# Mutations at the interface of a minibinder with an SMI1/KNR4 family protein

The starting design is a 63-residue minibinder that lays two helices against an SMI1/KNR4 family protein from the Bacillus subtilis group. All structures, and the effect of every mutation, are inferred by computation rather than measured.

Target sequence: MNQKLEIQLKRISKNKNFRLNKGASTTVINHFEKKCKEIIPEEYKIFFSYINGGDMDGIEIACIHDPTESYQKETLYLEPLERSDFLAITDKRGLFIFGVETYGDLYVLEMKTGVIFWWDHEEDCLRKKWKSLNDFLKEKLDEIEEDTVELFF

Starting design: GLEELKAELEAARDRLEGIKIEIIRYVIEGRNDGSTKQVYADNKEQAEYIKELKREIAAAMRQ

The two are predicted to dock like this:
Amino acid sequence: MNQKLEIQLKRISKNKNFRLNKGASTTVINHFEKKCKEIIPEEYKIFFSYINGGDMDGIEIACIHDPTESYQKETLYLEPLERSDFLAITDKRGLFIFGVETYGDLYVLEMKTGVIFWWDHEEDCLRKKWKSLNDFLKEKLDEIEEDTVELFF
Amino acid sequence: GLEELKAELEAARDRLEGIKIEIIRYVIEGRNDGSTKQVYADNKEQAEYIKELKREIAAAMRQ
């Protein structure tokens, strides 16, 4: 059922250069859904239950905040993007900051669809979108692995 | 040496993560001062520095 995502999760777990957090508990995920009044798509729930964000070779991926812990200043959290001045995205509700790419552009998650947008906040333009988390992870992991092979032969 | 390069890479990665969090704070808080350009420039500079460190490490490992 989620076999494509499992392939990507296995690839991630094998890369020792990633600095990723342990998975979030069901309680943490359920609390987030209640707080934000959003339902996390199944693919993303599975992902966060295995990996609660972190650094994937310069791509910072947001984590779901554990309400029993203090917010940390140097941690990217999965947070709603509530600004109405998001001009490049036509449906501006239910958007969350999912990550930051290597050069500082944003990955924005549309929670209702699971679509990820590559948003250049500075220029207010969309560079690309991925229809699913699997598509996003596959592409990023392919890029990272190609770069790694070049460095270490 | 190689261990010093690897330690510097980890420090540079930590610095880059901090800069990225600052970018997110700009977006969430709606900051509109002149520091936005500087934060993006700092991010690009750190990312390029990391690439240079990775090349140096790879070269050292080939020795």
């Amino acid at each position: 059922m989620n076999q494509k995502l499992e392939i990507q999760l296995k690839r991630i777990s094998k890369n020792k250069n990633f600095r990723l957090n342990k998975g979030a508990s069901t309680t943490v995920i359920n609390h987030f859904e209640k707080k934000c009044k959003e339902i996390i798509p199944e693919e993303y729930k599975i992902f966060f239950s295995y990996i609660n964000g972190g650094d994937m070779d310069g791509i910072e991926i947001a984590c779901i905040h554990d309400p029993t812990e203090s917010y940390q200043k140097e941690t990217l959290y999965l947070e709603p993007l509530e600004r109405s001045d998001f001009l490049a995205i036509t449906d501006k509700r239910g958007l969350f900051i999912f990550g930051v790419e290597t050069y500082g552009d944003l990955y924005v998650l549309e929670m209702k669809t699971g679509v990820i947008f590559w948003w250049d906040h500075e220029e207010d333009c969309l560079r690309k979108k991925w229809k699913s988390l699997n598509d996003f992870l596959k592409e990023k992991l392919d890029e990272i692995e190609e770069d790694t092979v070049e460095l270490f032969f | 040496g190689l261990e010093e390069l690897k330690a510097e890479l980890e420090a540079a990665r930590d610095r880059l993560e901090g800069i990225k969090i600052e970018i997110i704070r700009y977006v969430i808080e709606g900051r509109n001062d002149g520091s936005t350009k500087q934060v993006y420039a700092d991010n690009k500079e750190q990312a390029e520095y990391i690439k240079e460190l990775k090349r140096e490490i790879a070269a050292a490992m080939r020795q």

The binder's first helix begins its contacts with a charged stretch: E10 and D14 form salt bridges with target R19, R13 pairs with target D55, and E17 lies near target D55 and E60. Further along, binder K20, I21, I24, V27 and I28 cover a largely hydrophobic target surface that includes L76, I97, V100, L106 and W119. The second helix gathers N43, K44, A47, E48 and K51 around target Y103, then reaches target D57 and L151 through K54.

## 1. K to Y at position 44

The first candidate replaces K with Y at position 44, in the second helix, and outperforms the starting design in silico by a wide margin. Both side chains rest against target Y103, but an aromatic ring plausibly offers it a broader, more rigid partner. Binder N43 also gains packing with Y103 and T36 with target F86, while binder V27, Y40 and E48 lose packing with target H121, E122 and Y103, respectively. Y44 is carried forward.

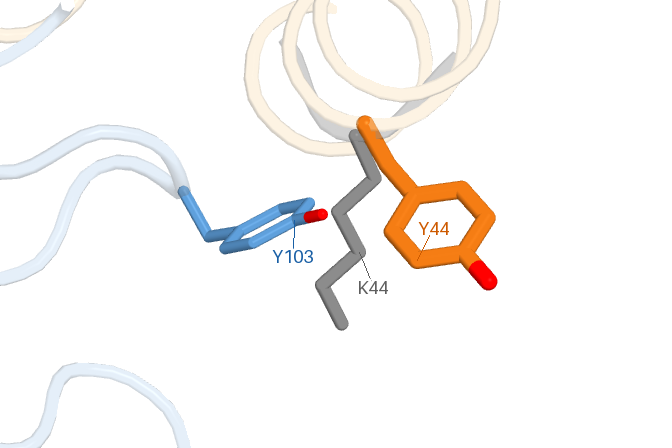
K to Y at position 44 beside target Y103, with the old side chain gray, the new one orange and the target residue blue. These views use one predicted model apiece and draw its polar contacts as dashes; the text counts only contacts that most of the models share.

## 2. K to W at position 54

Mutating K to W at position 54 is predicted to be severely damaging. This second-helix lysine forms a salt bridge with target D57, which a bulky, neutral indole cannot reproduce. The candidate cannot be placed reliably on the target, so lost charge and crowding both remain possible causes.

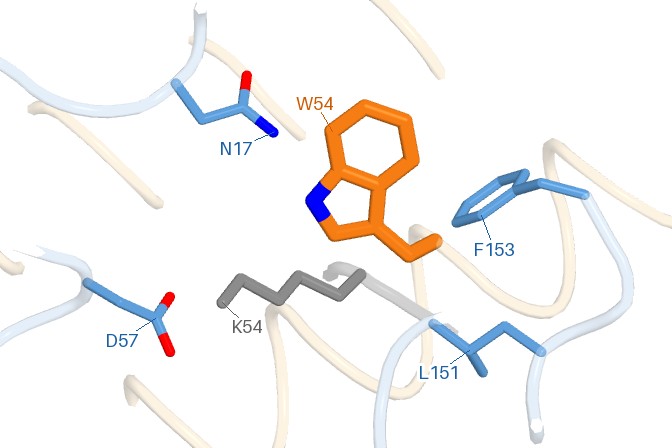
K to W at position 54, with target N17, D57, L151 and F153.

## 3. A to V at position 58

With A to V at position 58, late in the second helix, the candidate underperforms the best design so far in silico. Alanine sits against target F152, whereas valine meets target E150. Binder R62 also trades its hydrogen bond to the target L151 backbone for a salt bridge with E150, suggesting that the branched side chain disturbs the fit of the target's tail.

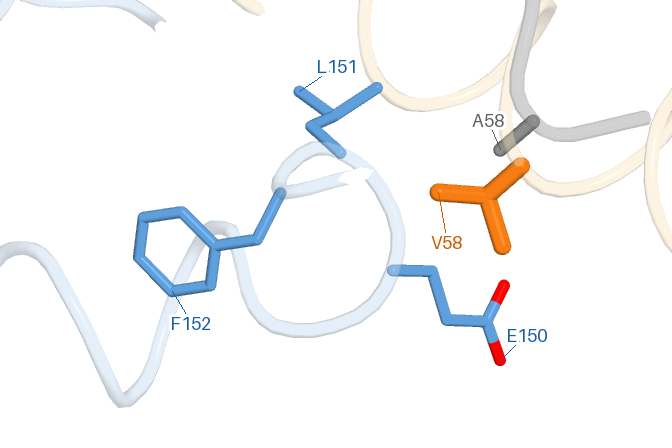
A to V at position 58, with target E150, L151 and F152.

## 4. K to W at position 51

The mutation of K to W at position 51 is predicted to be tolerated, without benefit. From the second helix, lysine only grazes target Y103, while tryptophan lies against target D147 and L151, and binder E48 regains packing with Y103. The added contact brings no evident advantage, and K51 stays.

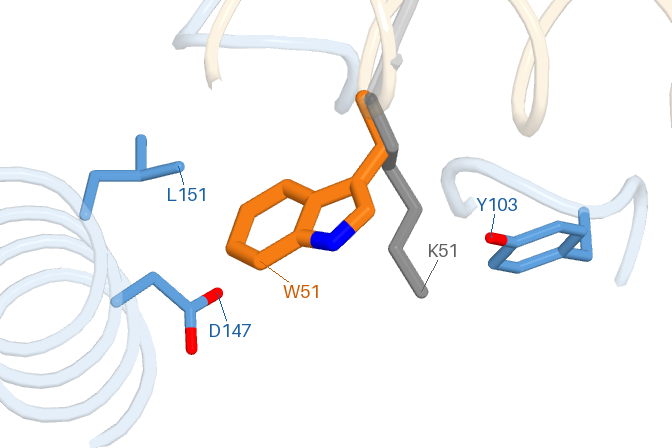
K to W at position 51, with target Y103, D147 and L151.

## 5. G to H at position 30

Changing G to H at position 30, in the loop between the binder's helices, is predicted to be damaging. Glycine has marginal contact with target R83 and D85, and histidine with D85 alone. These contacts explain little; the loop may prefer glycine's backbone freedom.

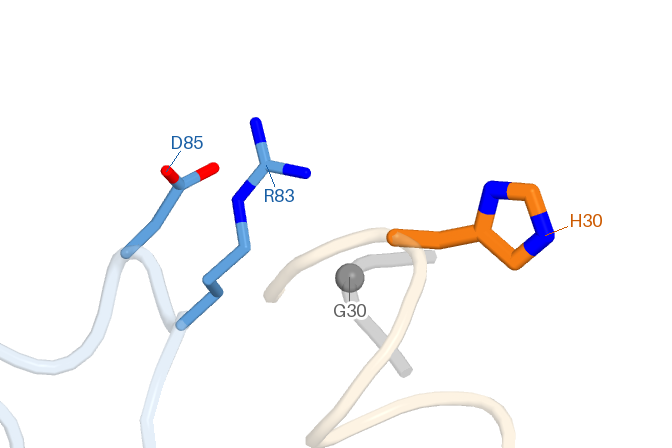
G to H at position 30, with target R83 and D85.

## 6. D to E at position 14

The candidate carrying D to E at position 14, in the first helix, underperforms in silico. Aspartate forms a salt bridge with target R19, but the longer glutamate finds no lasting partner. Binder R13 also loses its hydrogen bond to the target N17 backbone, and binder E17 its packing with target E60. Since the charge is unchanged, side-chain reach appears to matter here.

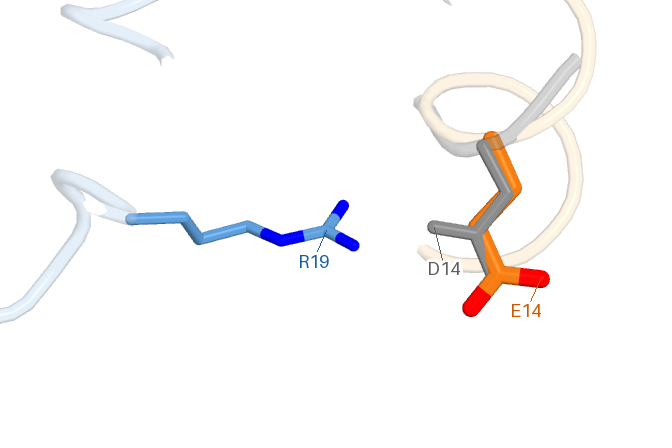
D to E at position 14, with target R19.

## 7. E to W at position 10

One helical turn earlier, E to W at position 10 is predicted to be damaging. A salt bridge with target R19 gives way to packing against target N17 and R19. On the other helix, binder N43, A58 and R62 lose contacts with target Y103, F152 and L151, respectively, so accommodating the large ring may shift the whole binder.

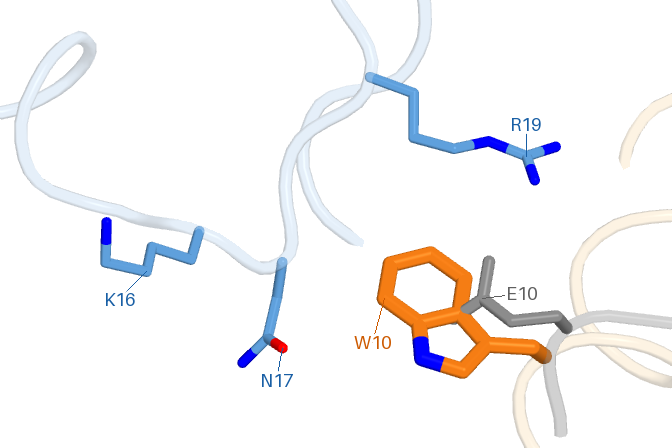
E to W at position 10, with target K16, N17 and R19.

## 8. I to V at position 24

Shortening I to V at position 24 is predicted to be advantageous. Both residues pack from the first helix against target L76, I97 and V100, so the contacts do not account for the gain. Valine may simply fit this hydrophobic patch more comfortably. The candidate becomes the best design so far, carrying V24 and Y44.

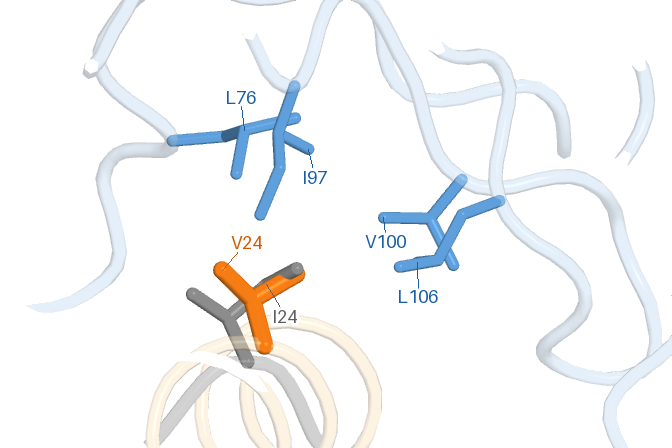
I to V at position 24, with target L76, I97, V100 and L106.

## 9. R to E at position 62

A charge reversal at the end of the second helix, R to E at position 62, underperforms in silico. Arginine hydrogen-bonds to the backbone of target L151, whereas glutamate makes no persistent contact. Its carboxylate cannot donate a hydrogen bond, which probably leaves the target's tail less well held.

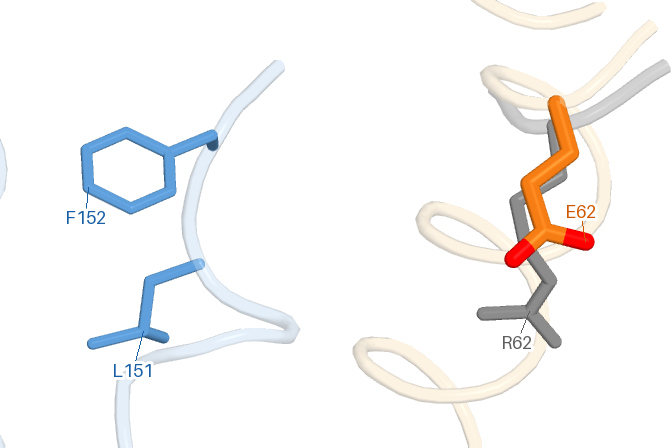
R to E at position 62, with target L151 and F152.

## 10. R to P at position 13

The mutation of R to P at position 13 is predicted to be highly damaging. Arginine hydrogen-bonds to the target N17 backbone and lies along target R19 despite their like charges. With proline, no dependable arrangement of the complex emerges. Proline lacks both arginine's reach and a backbone amide hydrogen, so it may distort the first helix as well as remove contacts.

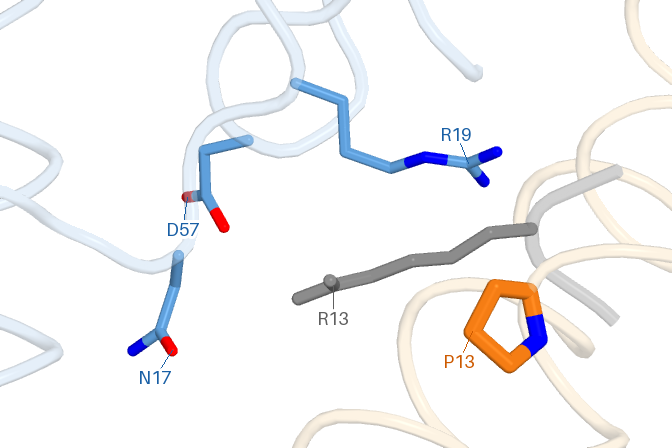
R to P at position 13, with target N17, R19 and D57.

## 11. G to K at position 30

In the binder's loop, G to K at position 30 underperforms the best design so far in silico. Where glycine only brushes target R83, S84 and D85, lysine hydrogen-bonds to the R83 backbone and packs against S84. That both lysine and histidine fare worse, despite different contacts, points to a conformational preference for glycine.

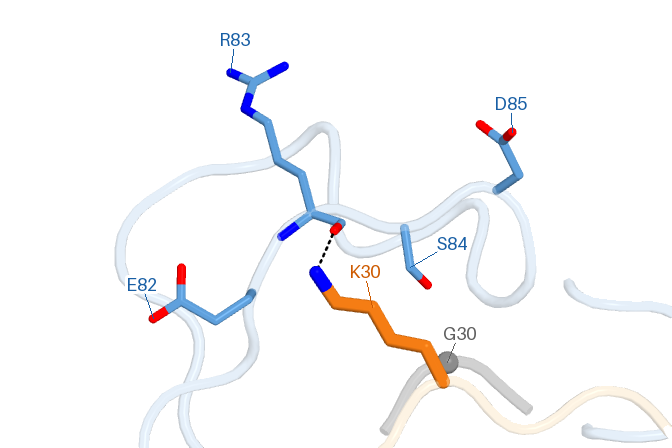
G to K at position 30, with target E82, R83, S84 and D85.

## 12. E to S at position 17

The candidate with E to S at position 17, in the first helix, outperforms the best design so far in silico. Glutamate forms a salt bridge with target R19 but sits close to the acidic target D55 and E60. Serine instead hydrogen-bonds to E60, probably relieving repulsion. Binder K20 moves its hydrogen bonding from the backbone of target G58 to that of E101 and T102, and binder E10 gains a backbone hydrogen bond with target R19. S17 is carried forward with V24 and Y44.

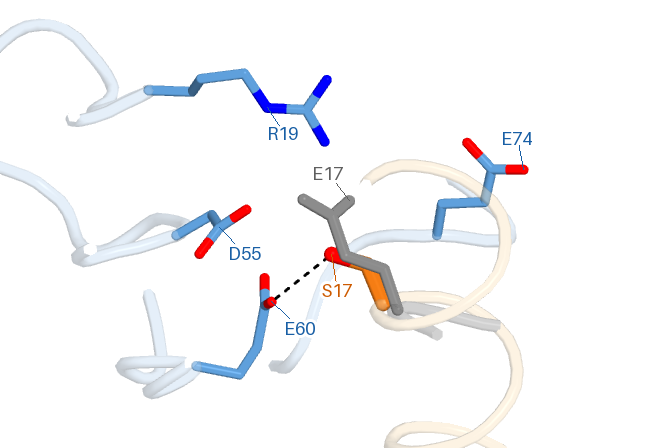
E to S at position 17, with target R19, D55, E60 and E74.

## 13. K to R at position 20

Exchanging K for R at position 20, in the first helix, is predicted to be damaging. Lysine packs against target V100 and T102 and hydrogen-bonds to the E101 and T102 backbone. Arginine stays against V100 but forms salt bridges with target D55 and E60 and bonds to the G58 and V100 backbone. These new interactions apparently do not compensate for leaving E101 and T102.

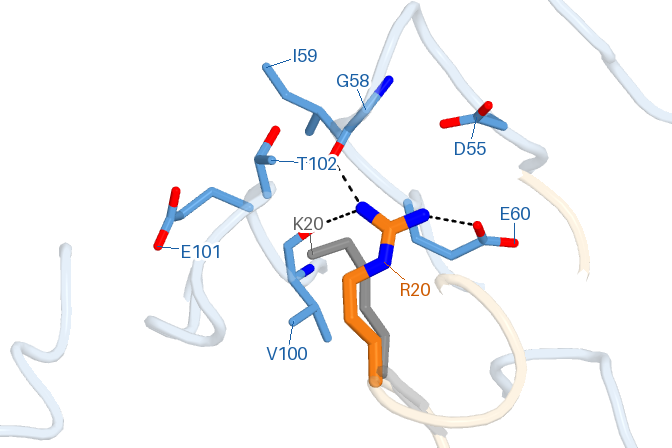
K to R at position 20, with target D55, G58, E60, V100, E101 and T102.

## 14. S to A at position 35

In the second helix, S to A at position 35 is predicted to be neutral. Neither residue makes sustained contact with the target, and the loss of packing between binder N43 and target Y103 carries no apparent cost. S35 is retained.

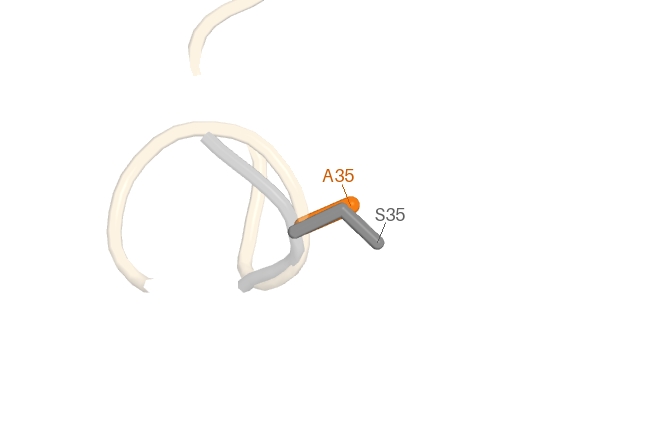
S to A at position 35, with no target residue near enough to be drawn.

## 15. G to Q at position 18

The mutation of G to Q at position 18 makes little difference in silico. Both residues only skim target E74, suggesting that this first-helix position lies at the rim of the interface, with room for a side chain. The design keeps G18.

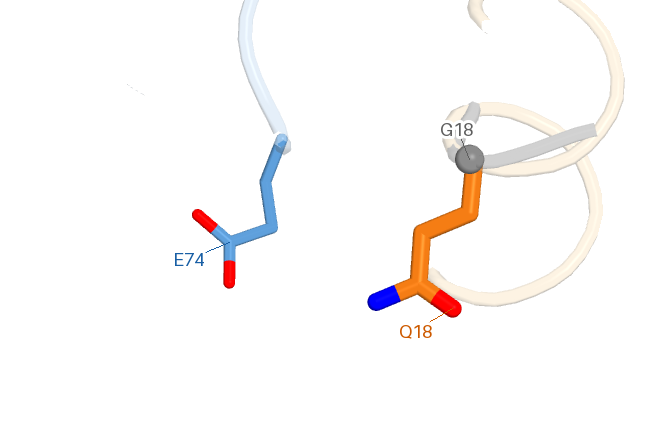
G to Q at position 18, with target E74.

## 16. E to R at position 10

Reversing the charge with E to R at position 10 is predicted to be tolerated. Glutamate's salt bridge and backbone hydrogen bond with target R19 dwindle to a glancing contact, and binder I28 loses packing with target E79. The salt bridge thus seems dispensable in this design, and the earlier tryptophan penalty may reflect shape more than lost charge. E10 remains.

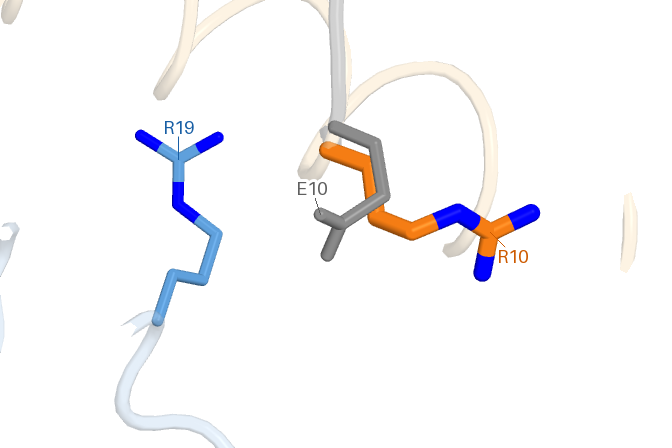
E to R at position 10, with target R19.

## 17. K to H at position 20

With K to H at position 20, the candidate roughly matches the best design so far in silico. Histidine reproduces lysine's packing against target V100 and T102 and its hydrogen bonds to the E101 and T102 backbone. Taken with the arginine result, this suggests that reaching these partners matters more than a full positive charge. K20 is kept.

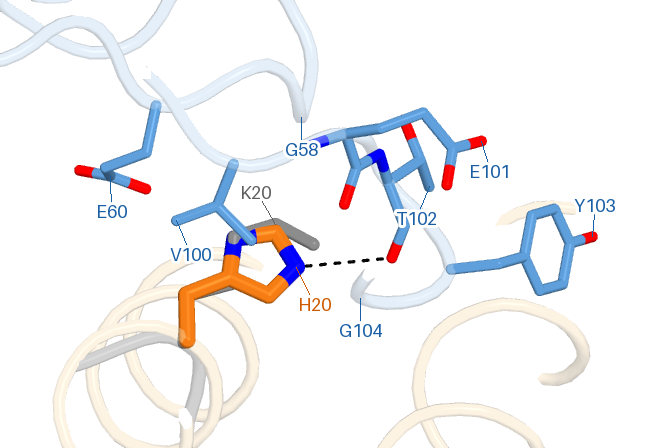
K to H at position 20, with target residues including V100, E101 and T102.

## 18. K to F at position 54

The candidate bearing K to F at position 54 underperforms greatly in silico. Lysine pairs with target D57 and rests against target L151, while the phenylalanine variant has no trustworthy placement. As with tryptophan, a rigid aromatic side chain seems a poor substitute for a flexible, charged one.

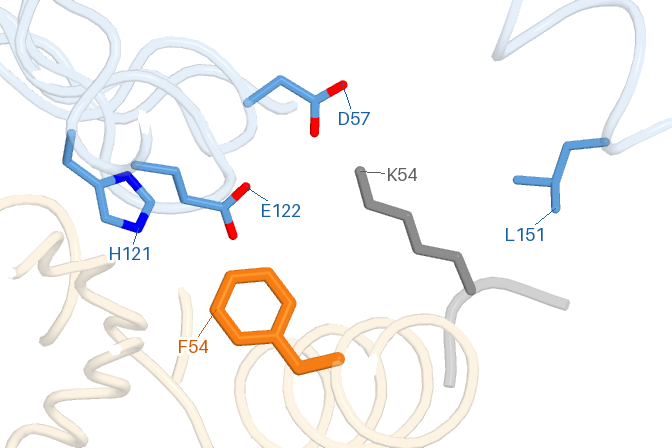
K to F at position 54, laid onto the earlier design's pose, with target D57, H121, E122 and L151.

## The resulting design and the target's preferences

The best design overall is candidate 12, which combines K to Y at position 44, I to V at position 24 and E to S at position 17. It far outperforms the starting design in silico, and its interface is predicted with confidence.

Final design: GLEELKAELEAARDRLSGIKIEIVRYVIEGRNDGSTKQVYADNYEQAEYIKELKREIAAAMRQ

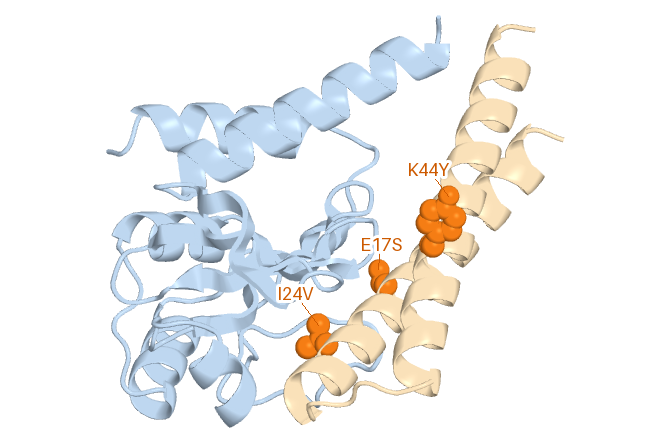
The final complex, with the target pale blue, the binder pale orange and the side chains that differ from the start as orange spheres.

Along the binder's first helix, the predictions favor hydrophobic residues at positions 21, 24, 27 and 28 over target L76, I97, L106 and W119, with valine preferred to isoleucine at 24. In the polar stretch, they favor arginine at 13, the short aspartate at 14 for target R19, and a small, neutral hydrogen-bonding residue at 17 beside target E60. Position 20 suits a donor that reaches the backbone of target E101 and T102, as lysine and histidine do.

Along the second helix, they favor tyrosine at 44 against target Y103, lysine at 54 for target D57, and a small alanine at 58 and arginine at 62 near the target's tail. Binder positions 18, 35 and 51 accept the mutations tried without gain.

The predictions weigh most heavily against aromatic residues at 54 and proline at 13. They also disfavor tryptophan at 10, glutamate at 14, 17 or 62, arginine at 20, valine at 58, and histidine or lysine in place of the loop glycine at 30. On this target, a side chain of fitting size and local charge is expected to serve better than one that merely adds contacts.